# Design review: a minibinder for a YdhG-like domain-containing protein

The binder covers a surface of strands and loops on its target, a YdhG-like domain-containing protein. The strands present tyrosines and isoleucines, while the surrounding loops add glycines and charged side chains.

Target sequence: MVQLKTQENDASVLEFLNTVANKTRQKDSLVVTELMAKASLERAKMWGGSIIGFGKHHYKYADGRDANICKIGFSPRANSLVFYLGNFEHRQALLNRLGKHRVSGSNGVGCLYINKLDDIDLPVLEEIFNNAFHHSKH

Starting binder, a helical design of 79 residues: SEEEEELLSRVAEYIREGSEREEDEDDVDAMHEALEDIREASGGTDPAELLELIEKAAIKHELEGDNVFQLVWLIIFFQ

Backbone model:
């Protein structure tokens, strides 16, 4: 297993979330944590310093060594929540129903950004988490 | 080799550039740009080779784990 800073670790998710200065971001992060846990049936784990991830996706380096990354996750940032969801069934249709958001990258295929949960339809976001975890196109 | 060492240094530079931005800039967009630069510098598009290159650079140059995570994520899920 690669022992890089990109691996899951034993640091407390709740202790990390308590460090989030913006109170709306902190509250929203607790909601996201619960919804992702519900969708995945996995425990929340820290990945690196600021990423909360659920499940594991296995991959290999060119030399054949094995490594892991979370299947889905998110990170509270200064002005937004960043979601690690990848590509999944019905992605664009769900995003069209979600509410105010942004997608990273130049072609609309990238990570999802939401400023606050009040900007979006929470049931739609929960369906997005379900599809990202269970119906990934990867 | 001297060529590999130079490449690892260039990769580290691209990754650090994104992590040291002080403006209210989207760091995932910075990592999309870094990944394009890394592909161009390495001449490769094979995901397994890119992952290994980034891992070597991250170890050698002690790169920030969250930026490395974002690059790995983009390679695996958004190639």
């Amino acid at each position: 297993m690669v022992q890089l800073k990109t691996q899951e670790n034993d640091a407390s998710v709740l202790e990390f979330l308590n460090t989030v200065a913006n109170k709306t971001r902190q509250k929203d992060s607790l909601v996201v944590t619960e919804l992702m846990a519900k969708a995945s049936l996995e425990r929340a784990k820290m990945w690196g310093g600021s990423i909360i991830g659920f499940g594991k996706h296995h991959y290999k380096y060119a030399d054949g060594r094995d490594a892991n990354i979370c299947k889905i996750g998110f990170s509270p940032r200064a002005n937004s929540l960043v979601f690690y969801l990848g590509n999944f069934e019905h992605r664009q249709a769900l995003l069209n129903r979600l509410g105010k958001h942004r997608v990273s990258g130049s072609n609309g295929v990238g990570c999802l950004y939401i400023n606050k949960l009040d900007d979006i339809d929470l049931p739609v976001l929960e369906e997005i988490f379900n599809n990202a975890f269970h119906h990934s196109k990867h | 080799s001297e060529e590999e060492e130079e490449l690892l240094s260039r990769v580290a530079e691209y990754i650090r550039e994104g992590s040291e931005r002080e403006e209210d800039e989207d760091d995932v967009d910075a990592m999309h740009e870094a990944l394009e630069d890394i592909r161009e510098a390495s001449g490769g598009t094979d995901p397994a080779e890119l992952l290994e290159l980034i891992e070597k650079a991250a170890i050698k140059h002690e790169l920030e784990g969250d930026n490395v995570f974002q690059l790995v994520w983009l390679i695996i899920f958004f190639q």

Nothing here is measured in a laboratory: structures and outcomes alike are computed. Each step mutates the incumbent, the best binder so far, and only predicted improvements are carried forward. Mutated residues always belong to the binder.

## Step 1: Glu49 to Leu and Leu63 to Trp

Glu49, in helix 3, grazes target Ala62, and loop residue Leu63 has no lasting target contact. In predicted binding, the pair is a large setback from the incumbent. The variant cannot be placed reliably on the target, so contacts cannot show which mutation is responsible.

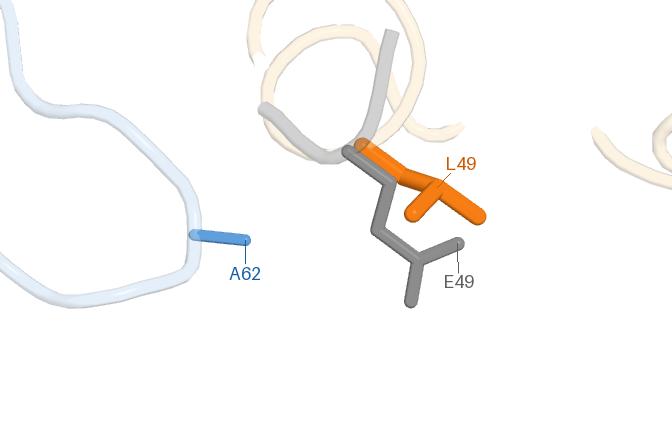
Glu49 to Leu beside target Ala62, with the old side chain gray, the new one orange and the target blue. Only one of the repeated predictions is pictured each time, with dashes for its possible hydrogen bonds; the discussion ignores those that don't recur across predictions.

## Step 2: Asp29 to Asn

Asp29, in helix 2, rests against target Ser104 and hydrogen-bonds to the Gly105 backbone. Carrying Asn, the binder is predicted to be impaired. Asn29 keeps neither contact, the binder shifts, and salt bridges to target Arg77 and Arg102 disappear. Why so small a change moves the binder is unclear.

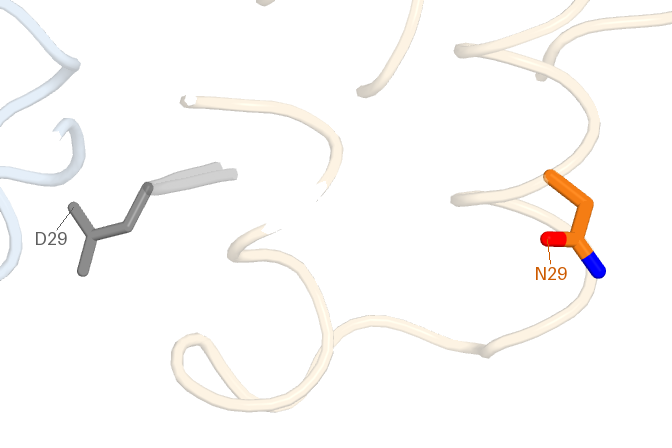
Asp29 to Asn, with the old binder laid onto the new pose.

## Step 3: Asp24 to Glu

Asp24, in helix 1, only brushes target Asn79. The computed verdict is improved binding, and Glu24 is kept. It has no steady partner itself, but binder Glu22 now engages target Tyr113 and binder Val28 meets target Arg102, while some other contacts lapse. The benefit is probably indirect.

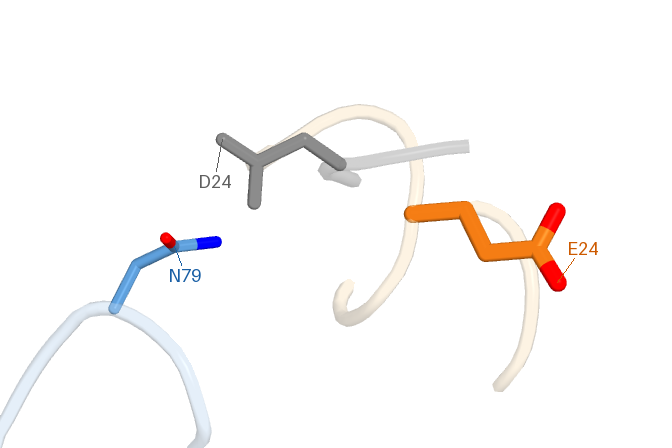
Asp24 to Glu near target Asn79.

## Step 4: Glu22 to Leu and Trp73 to Phe

Glu22, in helix 1, forms a salt bridge with target Arg77 and a hydrogen bond with Tyr113. Trp73, in helix 4, lies across target Ile69, Cys70, Lys71, Tyr84 and Leu85. By the model's reckoning, this variant is a stronger binder, and both mutations join the incumbent.

Leu22 leans on target Tyr113 without the polar bonds. Phe73 keeps target Ile69, Tyr84 and Leu85 and adds Gly86. The smaller ring may fit this largely nonpolar patch better, and leucine may suit the tyrosine ring, but their contributions cannot be separated.

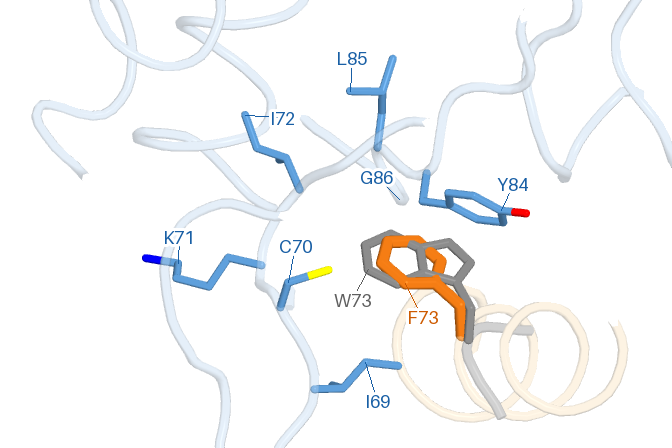
Trp73 to Phe among target Ile69, Cys70, Lys71, Tyr84, Leu85 and Gly86.

## Step 5: Ile76 to Val

Ile76, in helix 4, touches target Tyr59 and Ile69, and its backbone hydrogen-bonds to His138. With Val, the binder is expected to grip about the same. Val76 contacts target His57 and Tyr59, suggesting that a smaller branched side chain finds comparable packing.

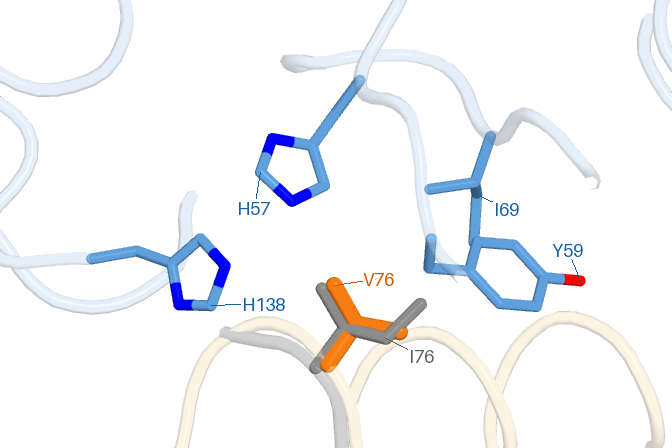
Ile76 to Val with target His57, Tyr59, Ile69 and His138.

## Step 6: Phe77 to Leu

Phe77, in helix 4, sits against target His57, Ile69 and His138, with a backbone hydrogen bond to Asn87. For the Leu variant, the modelled interface binds worse. Leu77 retains target His57 and the backbone bond but loses Ile69 and His138, probably because it lacks the ring's reach.

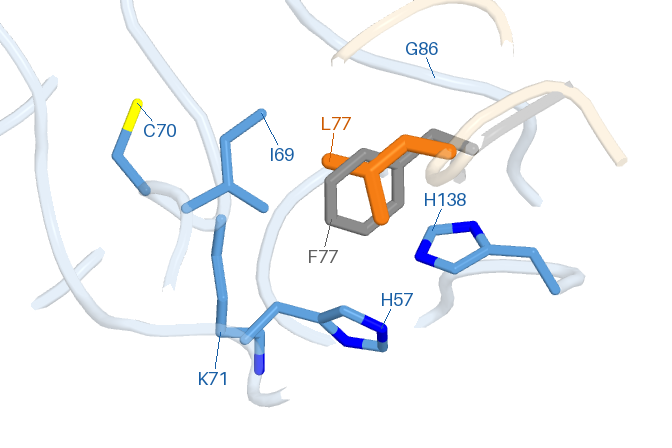
Phe77 to Leu with target His57, Ile69 and His138.

## Step 7: Glu23 to Asp and Val68 to Leu

Glu23, in helix 1, skims target Arg77 and Asn79, while Val68, in helix 4, contacts target Thr6. In predicted binding, the pair is neither a gain nor a loss. Asp23 forms a salt bridge with target Arg77, Leu68 only just reaches target Leu4, and binder Asp66 changes hydrogen-bond partners. These changes may cancel.

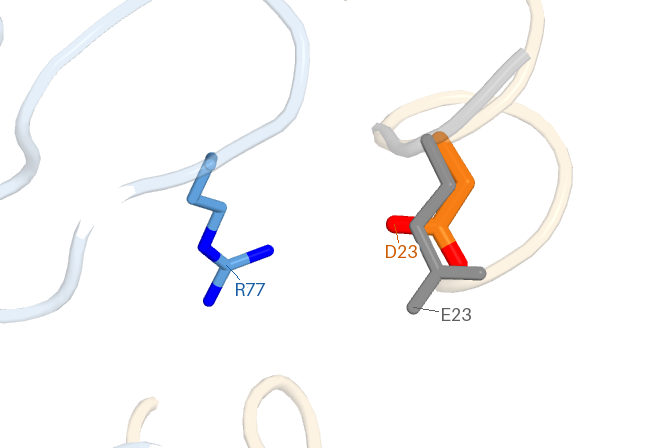
Glu23 to Asp beside target Arg77.

## Step 8: Glu52 to Lys

Glu52, in helix 3, lies along target Tyr61, Ala62 and Asp63, hydrogen-bonding to the backbone there despite Asp63's like charge. Carrying Lys, the binder is unchanged in predicted binding. Lys52 keeps the packing without the hydrogen bonds, whose loss may offset the relief from repulsion.

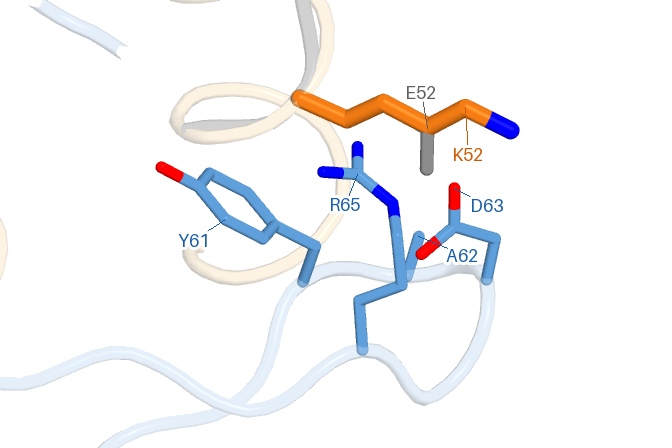
Glu52 to Lys with target Tyr61, Ala62, Asp63 and Arg65.

## Step 9: Phe78 to Met

Phe78, just past helix 4, covers target Gly86, Asn87, Val109 and Gly110. The computed verdict is unchanged binding. Met78 holds all of these except Asn87, so a flexible nonpolar chain seems able to replace the ring.

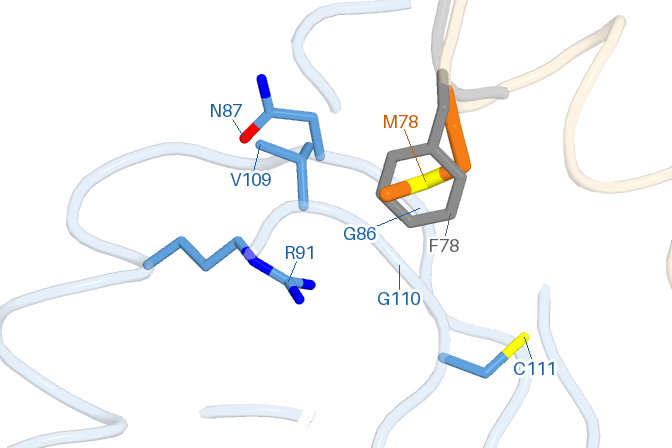
Phe78 to Met with target Gly86, Asn87, Val109 and Gly110.

## Step 10: Leu22 to Met and Glu23 to Asp

In helix 1, Leu22 rests on target Tyr113, and Glu23 lightly touches target Arg77 and Asn79. By the model's reckoning, the variant is about as good as the incumbent. Met22 preserves the tyrosine contact and Asp23 merely grazes the arginine, consistent with similar chemistry at both positions.

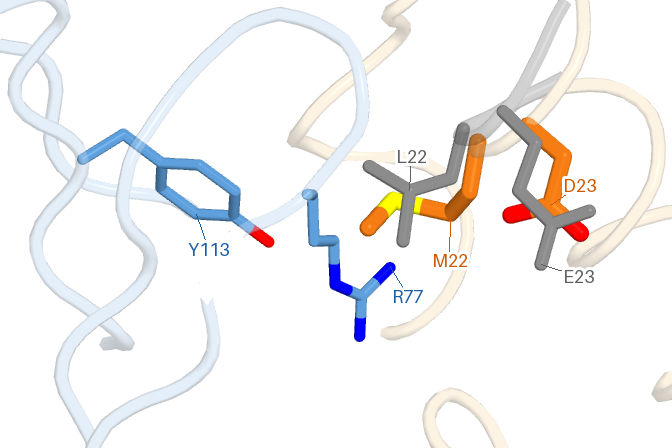
Leu22 to Met and Glu23 to Asp with target Arg77 and Tyr113.

## Step 11: Phe77 to Arg

The Phe77 ring spans target His57, Ile69 and His138. With Arg, the binder is predicted to grip worse. Arg77 keeps target His57 and adds a hydrogen bond to the Lys71 backbone, but loses Ile69 and His138. The polar bond apparently does not repay the lost packing.

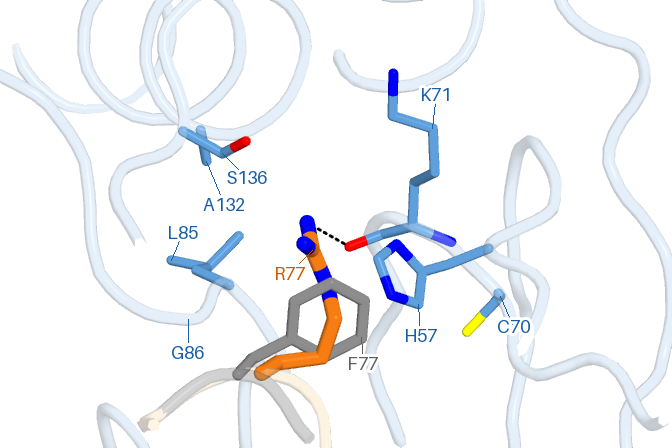
Phe77 to Arg with target His57, Cys70 and Lys71.

## Step 12: Gln70 to Trp

Gln70, in helix 4, hydrogen-bonds to target Arg77, Tyr84 and Tyr113 and touches Cys111. For the Trp variant, the computed interface binds worse. Trp70 still lies against target Tyr84 and Cys111 but makes none of those bonds. This spot likely suits an amide, which can both donate and accept them.

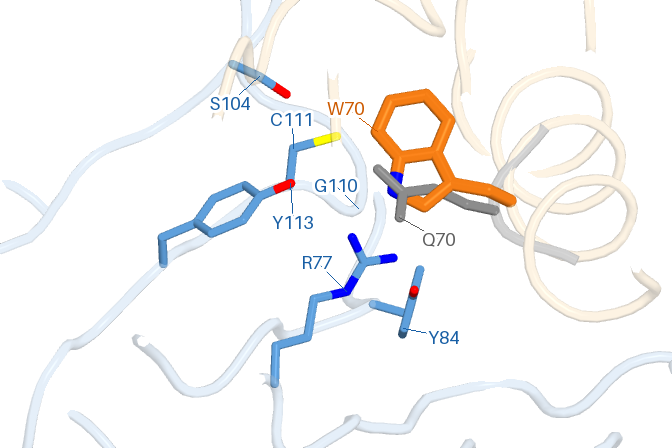
Gln70 to Trp with target Arg77, Tyr84, Cys111 and Tyr113.

## Step 13: Asp29 to Glu and Ala48 to His

Asp29 hydrogen-bonds to target Gly105, and Ala48, in helix 3, pairs backbone to backbone with target Ala62. In predicted binding, these mutations leave the design level with the incumbent. Both bonds survive, Glu29 reaches target Ser104, and His48 bonds to the target's Lys60 backbone. Losses elsewhere may balance these additions.

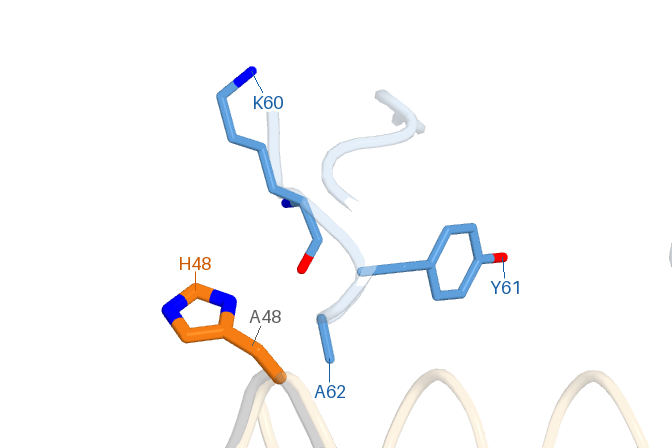
Ala48 to His with target Lys60, Tyr61 and Ala62.

## Step 14: Val28 to Ile and Asp29 to Gln

Loop residue Val28 sits against target Ser104 and Tyr113, next to Asp29's bond with target Gly105. Carrying both mutations, the binder is predicted to be greatly impaired. The new residues keep those contacts, and Ile28 adds target Cys111, but binder Leu22 moves from target Tyr113 to Arg77. Extra bulk may disturb the neighbouring packing, though neither mutation can be singled out.

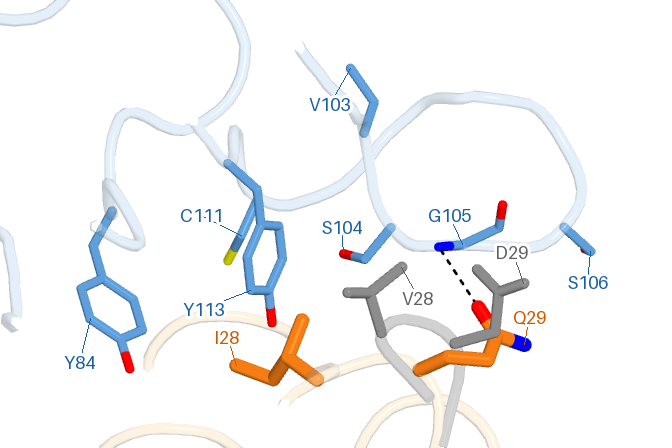
Val28 to Ile and Asp29 to Gln with target Ser104, Gly105, Cys111 and Tyr113.

## Step 15: Gln79 to Met

Gln79, at the binder's C-terminus, has no stable partner on the target. The predicted verdict is unchanged binding. Met79 finds no partner either, which suggests that the position lies outside the working interface.

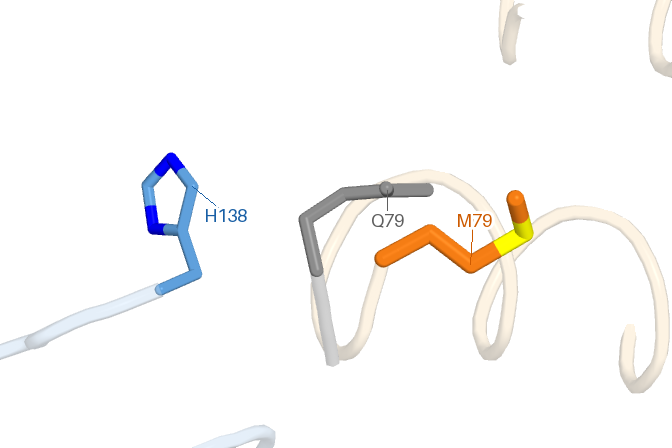
Gln79 to Met near target His138.

## Step 16: Phe73 to Leu and Phe77 to Tyr

Both helix 4 rings touch target Ile69. Phe73 also covers target Tyr84, Leu85 and Gly86, and Phe77 meets target His57 and His138. By the model's reckoning, the variant is a weaker binder than the incumbent.

Leu73 retains only target Tyr84. Tyr77 keeps the histidines, touches target Gly86 and bonds to the Cys70 backbone. Neither reaches target Ile69, a plausible cause that cannot be assigned to one mutation.

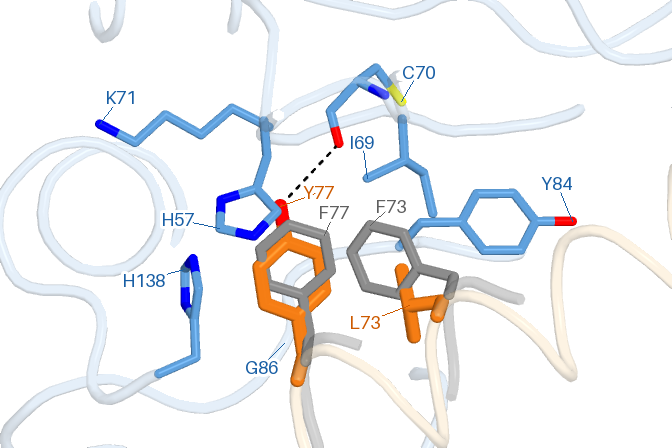
Phe73 to Leu and Phe77 to Tyr with target His57, Ile69, Cys70, Tyr84 and His138.

## Step 17: Asp29 to Ala

Asp29 ties helix 2 to the target's Gly105 backbone through a hydrogen bond. With Ala, the binder is predicted to grip better, and it becomes the incumbent. Ala29 only brushes target Ser104, but binder Glu23 gains a salt bridge to target Arg77, and binder Val28 and Leu74 meet target Arg102 and Gly110, respectively.

A small side chain may let its neighbours settle. Removing the charge is unlikely to be enough, since neutral Asn fares worse in the starting design.

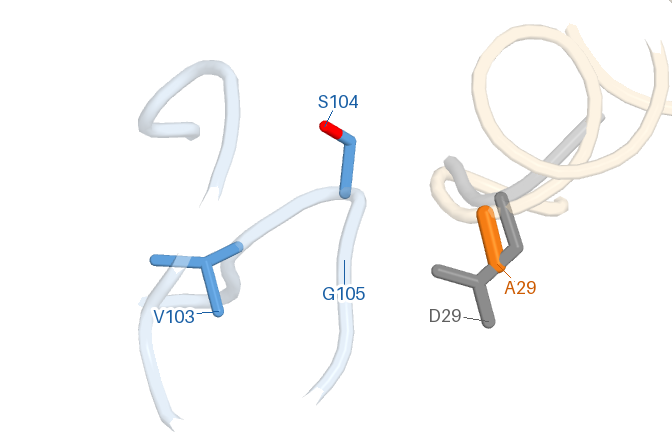
Asp29 to Ala with target Val103, Ser104 and Gly105.

## Step 18: Glu64 to Met

Glu64, in the loop before helix 4, lies against target Lys5. For the Met variant, the modelled interface binds far worse. No dependable placement emerges. An acidic residue may suit the nearby lysine or support the loop, but that modest contact does not explain so large a drop.

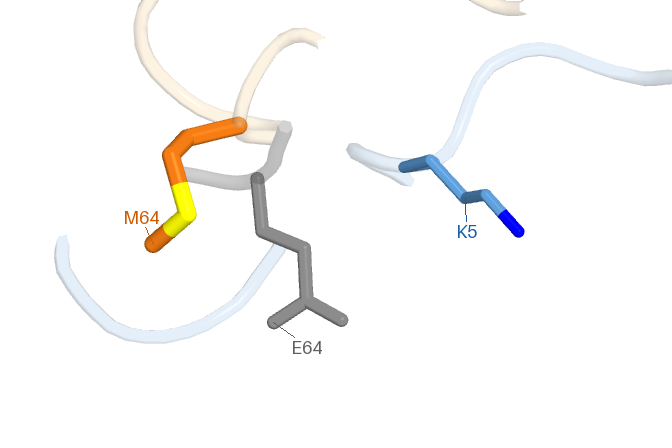
Glu64 to Met beside target Lys5.

## The resulting design

The best design carries Glu22 to Leu, Asp24 to Glu, Asp29 to Ala and Trp73 to Phe. Its predicted binding is far better than the starting design's, and its interface is modelled with confidence.

Final sequence: SEEEEELLSRVAEYIREGSERLEEEDDVAAMHEALEDIREASGGTDPAELLELIEKAAIKHELEGDNVFQLVFLIIFFQ

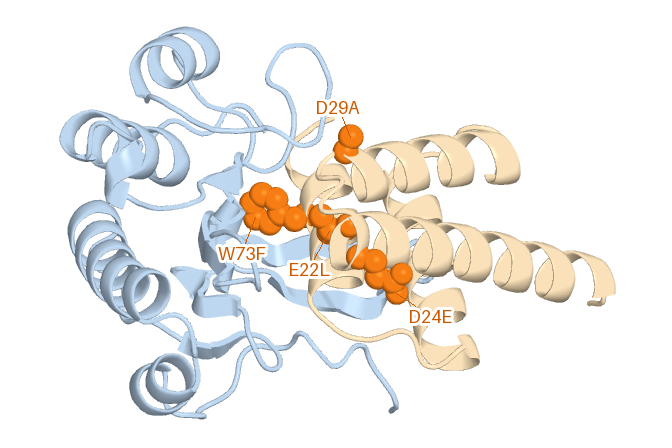
The whole final complex, target pale blue and binder pale orange, with side chains that differ from the start as orange spheres.

## What this target wants

The predictions favor a nonpolar helix 4 face, including binder Phe69, Phe73 and Phe77, over target Ile69 and Tyr84. Phenylalanine at 77 is best supported, since every variant replacing it loses that position's contact with target Ile69 and fares worse. Beside this core, they favor a hydrogen-bonding Gln70 over Trp. Binder positions 76 and 78 accept Val and Met, respectively.

Near target Tyr113 and Gly105, the favored binder has Leu at 22 (Met appears tolerated), Val at 28 and a small Ala at 29, with Glu24 apparently helping indirectly. Helix 3 covers target Tyr61 and Ala62 and accepts either charge at binder position 52.

The predictions argue against Met at binder position 64, Leu49 combined with Trp63, and Ile28 combined with Gln29. They also discourage trading core packing for an extra hydrogen bond.